A nanobody against ribosomal protein uL23

A phenylalanine near the C-terminus stands out in the site we are looking at today. It belongs to uL23, a protein of the large ribosomal subunit, here from a Chloroflexota bacterium. Every structure and outcome you will meet is computed, and nothing has been measured.

Here is the target: MSRSAAEVILGPVISEKSYAQSQLRKYTFRVAPDASKPEIARAIEEHYEAQGVKVESVNTLHVRGKDKRLGMRGAPGRTKNWKKAVVTLAEGQNLPDLFGSL

And here is the starting nanobody: QVQLQESGGGLVQAGGSLRLSCAASGRDFSNFIFGWFRQAPGTEREFVAAILRRSGSTYYADSVKGRFTISIDKAKNTVYLQMNSLKPEDTAVYYCAARELGYINGRNRYWGQGTQVTVSS

Structure prediction before any mutation:
Amino acid sequence: MSRSAAEVILGPVISEKSYAQSQLRKYTFRVAPDASKPEIARAIEEHYEAQGVKVESVNTLHVRGKDKRLGMRGAPGRTKNWKKAVVTLAEGQNLPDLFGSL
Amino acid sequence: QVQLQESGGGLVQAGGSLRLSCAASGRDFSNFIFGWFRQAPGTEREFVAAILRRSGSTYYADSVKGRFTISIDKAKNTVYLQMNSLKPEDTAVYYCAARELGYINGRNRYWGQGTQVTVSS
Repeated sequence: MSRSAAEVILGPVISEKSYAQSQLRKYTFRVAPDASKPEIARAIEEHYEAQGVKVESVNTLHVRGKDKRLGMRGAPGRTKNWKKAVVTLAEGQNLPDLFGSL
Repeated sequence: QVQLQESGGGLVQAGGSLRLSCAASGRDFSNFIFGWFRQAPGTEREFVAAILRRSGSTYYADSVKGRFTISIDKAKNTVYLQMNSLKPEDTAVYYCAARELGYINGRNRYWGQGTQVTVSS
């Protein structure tokens, strides 16, 4: 309970797979790398309080940053590691369409 | 400059049909999702339909399933919304939207200016 929902839920992840999964009440987000599953569930319920949603489960995955060349001189580097969460809502509940939210 | 230009709105009697068009220009849209949203006065903008350009997969709000059909002409970068069996509750400003897939922060999302649809009883 020590940090806000906005510090935990960083934004939606929109892909062919995640958008299809949203039709099955599964929503994919980028989350703080140190966020726990209970913290993510609480953050979602707090952020979407107006919709009264209940989180049934949370699945997380650490996503490794990609190797890339930084700058015009081609210096080696990586994009940052990040954490993905797939949040499943209880039956009969939905979030607003994430395509349109941001 | 990216541009989404809606057309095809208007006044129609209940039970009638309209076809909305959204012409997209100004960049490569090959990895985008396209959609239609609508907003009636005093309400929040609501999702109507979406189509994934690459796969052609379509998605609909429950309130329009069976009545509305989204499609895309990839050669023209034009998305259509065929609206059949229109009801007064479908009255709204309809907005075309496009968003690049795979972006976490959503910076490549675009909206059209909107087109009014009015369904009289």

Numbering runs sequentially along each chain, without an antibody scheme. That phenylalanine is target F99, and the binder surrounds it with I33, F37, A50, A97 and R99. The binder's CDR2 faces target E16 and Y19, while CDR3 runs past target I14. Mutations are always in the binder, and each trial is compared with the baseline, our best design so far.

Trial 1. L52I+A97V yields a binder predicted to grip the target less firmly than the baseline. In CDR2, L52 rests against target E16, and in CDR3, A97 meets target F99. Both replacements branch close to the backbone and may fit awkwardly, but the variant has no reliable pose to check. We keep the starting design.

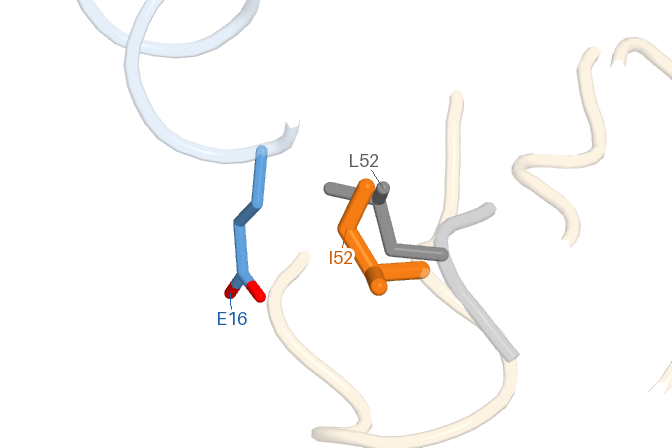
L52I beside target E16, with the old side chain gray, the new one orange and target residues blue, as in all close-ups. These views use one predicted model apiece and draw its polar contacts as dashes; the text goes by what most predictions agree on, which may be fewer bonds.

Trial 2. What Y59G+A97N+R99D does to predicted binding is reduce it sharply. In the baseline, Y59 of CDR2 covers target Y19, A20 and Q23, while R99 touches target I14 and F99 and hydrogen-bonds to the backbone of L98, F99 and L102. No dependable pose emerges. Removing a ring and putting polar groups beside the target's phenylalanine could both hurt.

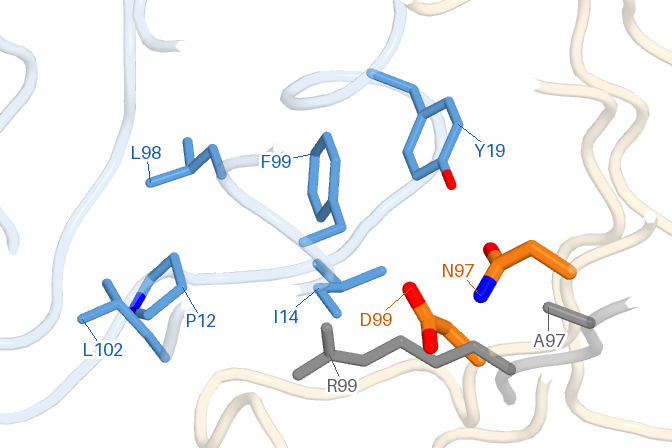
R99D and A97N with target I14, Y19, L98, F99 and L102.

Trial 3. I33L+F34M+R99Y, applied to this binder, yields a much looser predicted complex. In CDR1, I33 lies against target Y19 and F99, and F34 only grazes F99. A tyrosine cannot reproduce arginine's spread of hydrogen bonds, but with the pose uncertain we cannot single it out.

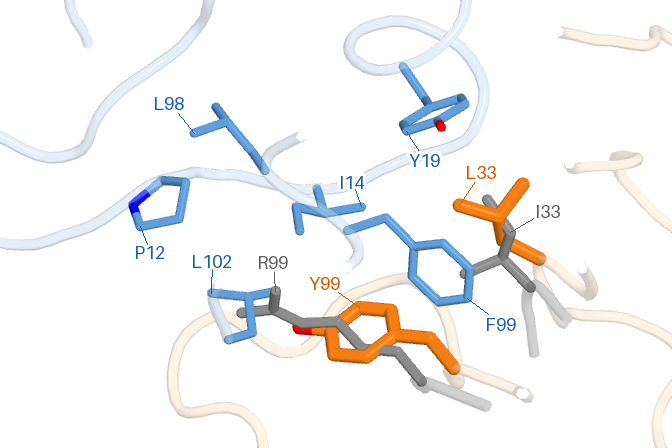
R99Y and I33L with target I14, Y19, F99 and L102.

Trial 4. What L52F+S55H+R99E produces is far weaker predicted binding. L52 and S55 both meet target E16, the serine through a hydrogen bond. Glutamate at binder position 99 would present negative charge to backbone oxygens, a plausible penalty, though the model cannot place this variant with confidence.

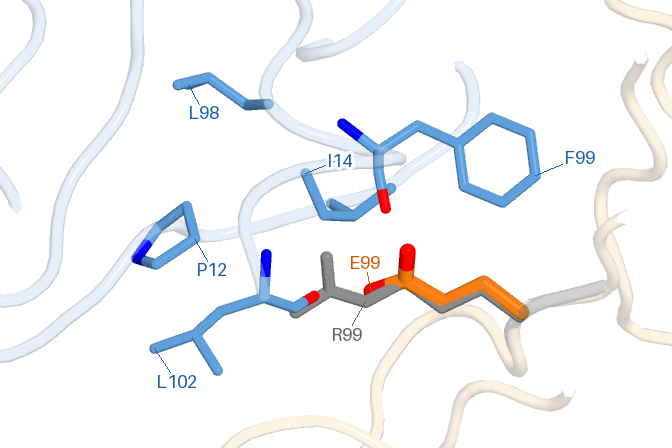
R99E laid onto the earlier design's pose, with target I14, L98, F99 and L102.

Trial 5. If I33L+R99A+R109S is tested, it should come out far behind the baseline. Like R99, R109 of CDR3 hydrogen-bonds to the target's C-terminal backbone, at G100, S101 and L102. Shortening both arginines may leave that tail unsupported. Again, the pose is unresolved.

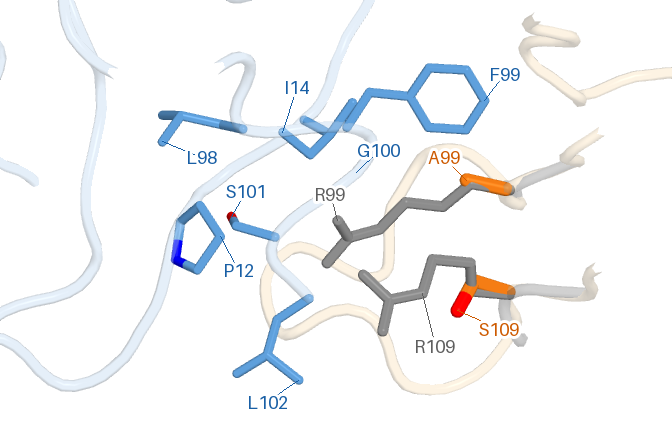
R99A and R109S laid onto the earlier design's pose, with target I14 and L98 through L102.

Trial 6. Adding R99V+I104V should make binding tighter. V99 gives up arginine's hydrogen bonds but keeps contact with target F99, so those bonds are dispensable here. I104 leaned on target R30; V104 instead touches P12 and I14 and forms a backbone hydrogen bond with P12. Binder Y103 also reaches target L10. Smaller hydrophobic side chains seem to let CDR3 settle differently, and we carry both forward.

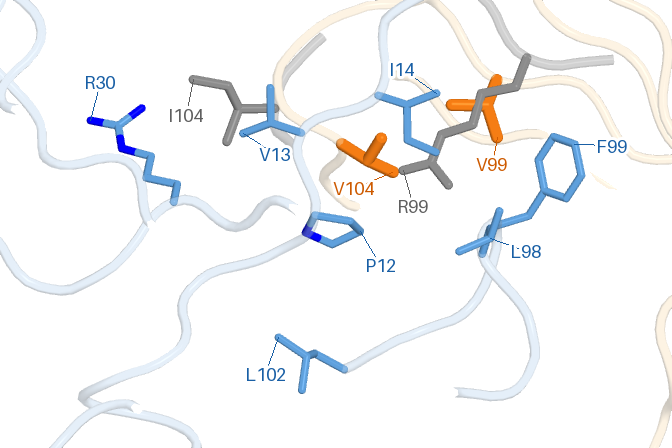
R99V and I104V with target P12, I14, R30 and F99.

Trial 7. Y59V+G102P+Y103K gives a binder predicted to hold the target far less firmly than our new baseline. Binder G102 shares a backbone hydrogen bond with target I14, and proline has no amide hydrogen to donate. The rings facing target Y19 and R30 also go. Any of these might matter, and there is no trustworthy pose to tell us which.

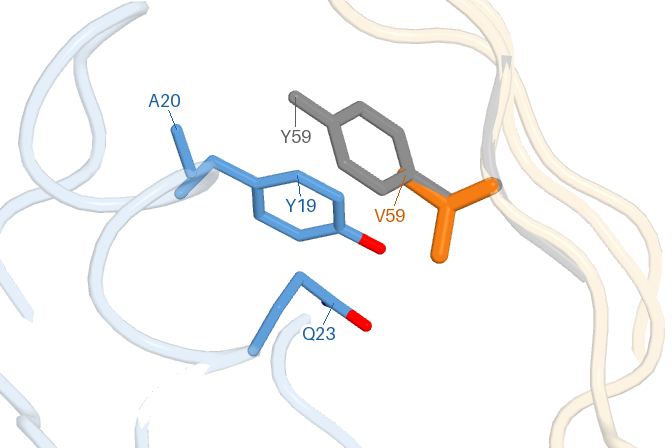
Y59V laid onto the earlier design's pose, with target Y19, A20 and Q23.

Trial 8. The predicted effect of A50S+Y103D is a steep drop in binding. In CDR2, S50 gains a hydrogen bond to target Y19 but loses alanine's contact with F99. D103 leaves target L10, G11 and R30 for I14, and binder V104 comes away from target P12. The new hydrogen bond apparently cannot pay for the disturbed loop and lost hydrophobic contact.

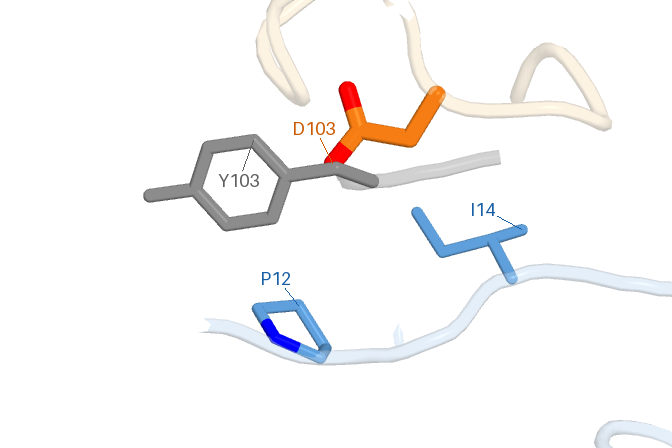
Y103D with target P12 and I14, the old binder laid onto the new pose.

Trial 9. S55D+Y103G should also yield a much looser binder. Aspartate puts a negative charge where S55 hydrogen-bonds to target E16. Glycine removes the ring lying along target L10, G11 and R30, and may loosen the loop. These remain guesses, since no convincing pose is found.

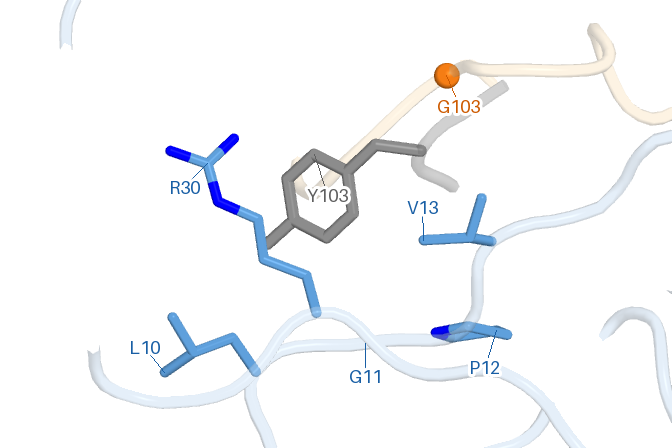
Y103G laid onto the earlier design's pose, with target L10, G11, P12 and R30.

Trial 10. L52F+Y103P+N105T produces tighter predicted binding. Where leucine reached only target E16, F52 spans S15, E16 and Y19. P103 gives up tyrosine's hydrogen bond to target L10 and sits against R30 and W82, perhaps stiffening the loop. Position 105 has no lasting contact before or after. We cannot divide the credit, and all three join the baseline.

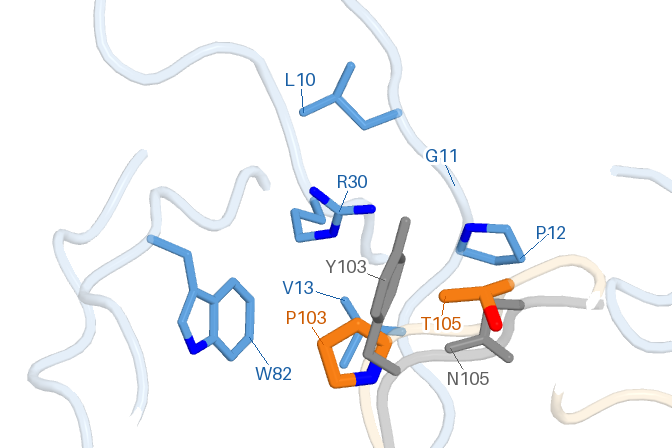
Y103P and N105T with target L10, G11, R30 and W82.

Trial 11. S57K+V104Y+R109L is expected to fall well behind the baseline. In CDR2, K57 still touches target E16 but loses serine's hydrogen bond. Y104 keeps valine's contacts and adds target L102, which L109 also meets, where arginine now only skims the tail. Yet binder I33 loses target Y19, and binder W111 loses G100. The new contacts may come at the expense of the wider fit.

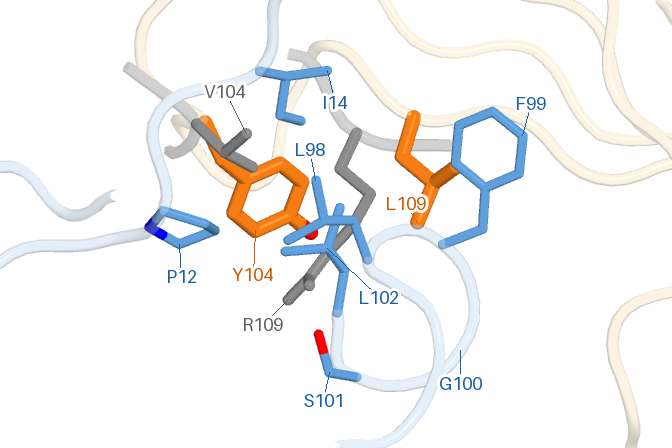
V104Y and R109L with target P12, I14 and L98 through L102.

Trial 12. R107E+R109V should weaken binding greatly. Position 107 in CDR3 has no stable contact either way, and V109 loses arginine's faint touch on the target's tail. Further off, binder I33 and F52 both lose target Y19, and W111 loses G100. The local contacts do not explain so large a drop, so the effect may be indirect.

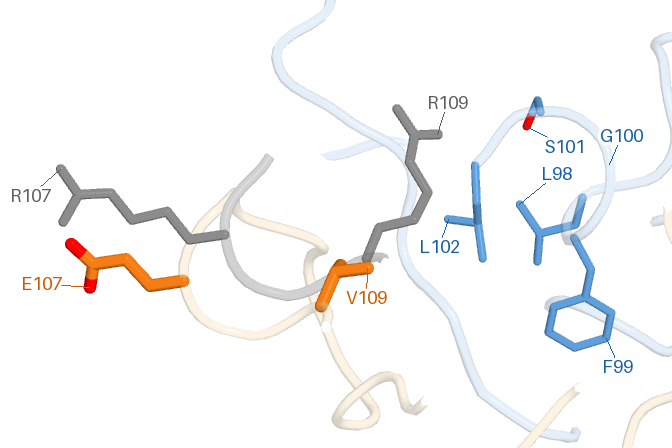
R109V and R107E with target L98 through L102.

Trial 13. With A98M+V99L+L101T, the modelled grip is far less firm. M98, like alanine, hardly meets target F99. L99 keeps F99 and adds target I14, T101 stays on I14, and binder P103 loses target R30. Extra bulk and a more polar partner for I14 may be unwelcome, but these modest contact changes leave the result largely unexplained.

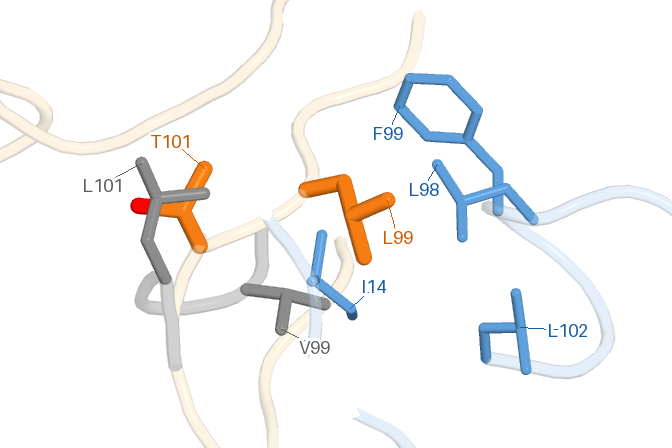
V99L and L101T with target I14, L98, F99 and L102.

Trial 14. What I33L+S57R+R107E does to predicted binding is improve it. L33 keeps target Y19 and F99 while letting go of I14, and binder F37 gains target G100. R57 trades serine's hydrogen bond for a glancing contact with target E16, though their opposite charges may help. E107 stays clear of the target. The contacts offer no clear cause. All three carry forward, although I33L and R107E each appeared in losing combinations earlier.

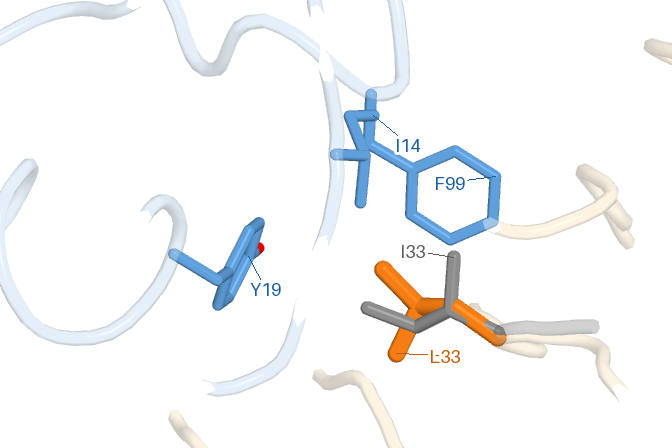
I33L with target I14, Y19 and F99.

Trial 15. A97Y+L101F+P103Y yields a far looser binder in the prediction. Y97 and F101 keep their respective contacts with target F99 and I14, and Y103 returns to target L10, leaving W82. Meanwhile binder A50 loses target F99, and binder F47 loses D97. A large ring at position 97 may crowd the pocket, though it is not tested alone.

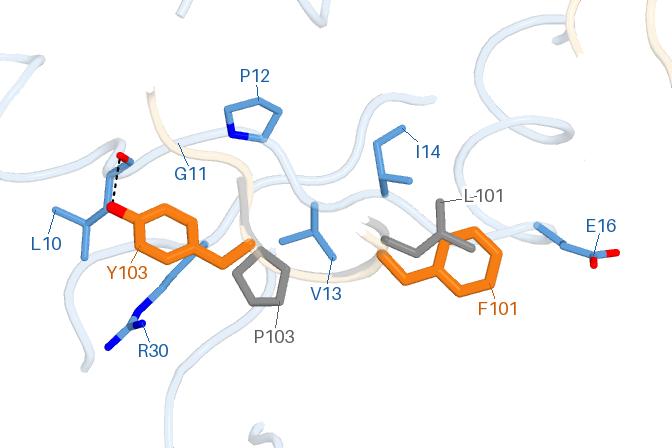
P103Y and L101F with target L10, G11, I14 and R30.

Trial 16. What G102K+V104P+R109Y produces is much weaker computed binding. K102 loses the backbone hydrogen bond to target I14, and P104 loses the one to P12, shifting to R30. In this baseline R109 hydrogen-bonds to the backbone of target F99, S101 and L102; tyrosine keeps only F99. Unfastening CDR3 from the target's backbone is a likely cause.

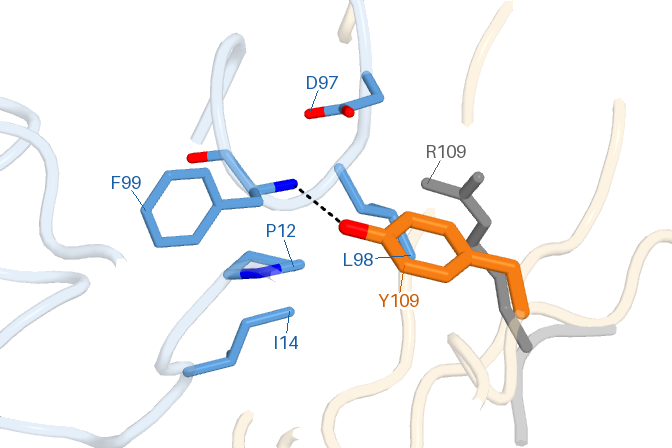
R109Y with target D97, L98 and F99, the old binder laid onto the new pose.

Trial 17. F34R+F52W+A98D should land far behind the baseline. F34 and A98 only brush target F99 and may mainly support the binder's own fold, where charges would be costly. Tryptophan could also outgrow the space F52 fills along target S15, E16 and Y19. The pose is too uncertain to decide.

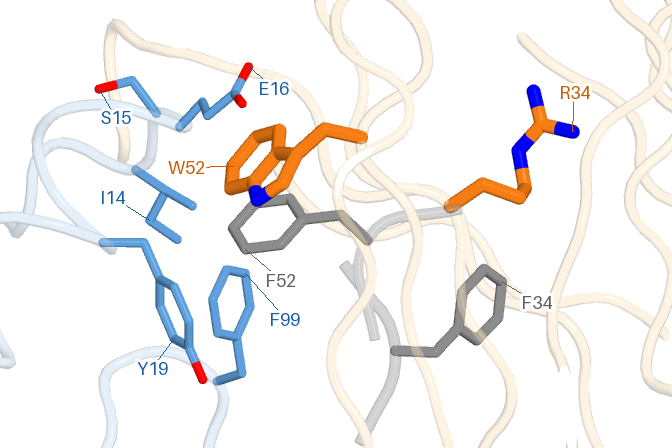
F52W and F34R with target S15, E16, Y19 and F99.

Trial 18. Adding L33T+F34T+V104R should make binding much weaker. T33 keeps target F99 but loses Y19, and T34 remains marginal. R104 abandons target P12 and I14, including the backbone hydrogen bond. Binder T105 takes up contacts with both, but binder A97 loses target F99. The rearranged loop seems a poor substitute.

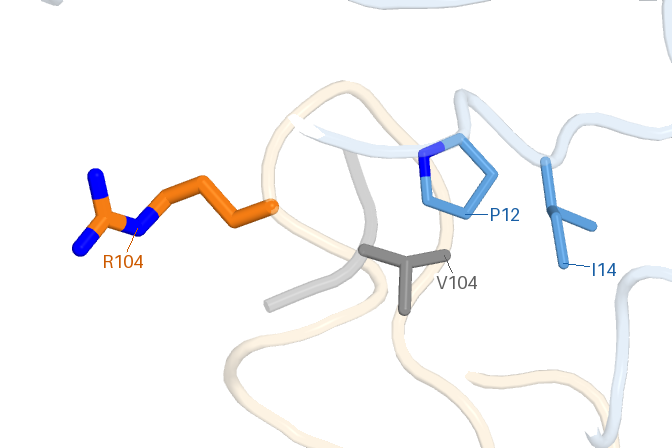
V104R with target P12 and I14.

The best design is therefore the one from trial 14, predicted to bind far better than the start, with a confidently modelled interface. It carries I33L+L52F+S57R+R99V+Y103P+I104V+N105T+R107E.

Here is its sequence: QVQLQESGGGLVQAGGSLRLSCAASGRDFSNFLFGWFRQAPGTEREFVAAIFRRSGRTYYADSVKGRFTISIDKAKNTVYLQMNSLKPEDTAVYYCAAVELGPVTGENRYWGQGTQVTVSS

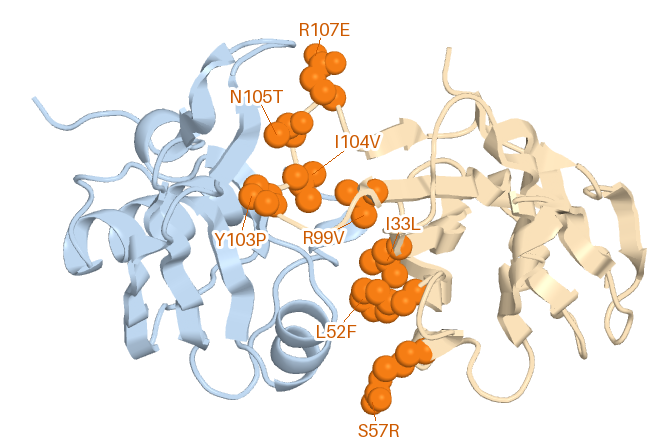
The final complex, with the target pale blue, the binder pale orange and side chains that differ from the start as orange spheres.

So what does this target want? Remembering that mutations always came in groups, the predictions favor a hydrophobic pocket around target F99, built from binder L33 and F37 with compact A50, A97 and V99. Framework F47 and W111 flank it at target D97 and G100. Along target S15 through Q23, they favor aromatic F52 and Y59, with S55 hydrogen-bonding to E16.

In CDR3, they favor hydrophobic L101 against target I14, proline at 103 against R30 and W82, and G102 and V104 making backbone hydrogen bonds to I14 and P12. Arginine at 109 holds the backbone of the target's tail.

They discourage charged or bulky groups in and around the F99 pocket, negative charge beside target E16, and changes that break CDR3's backbone pairing. Above all, they favor keeping the pocket and that pairing intact together, since a new contact in one place often comes with losses in another.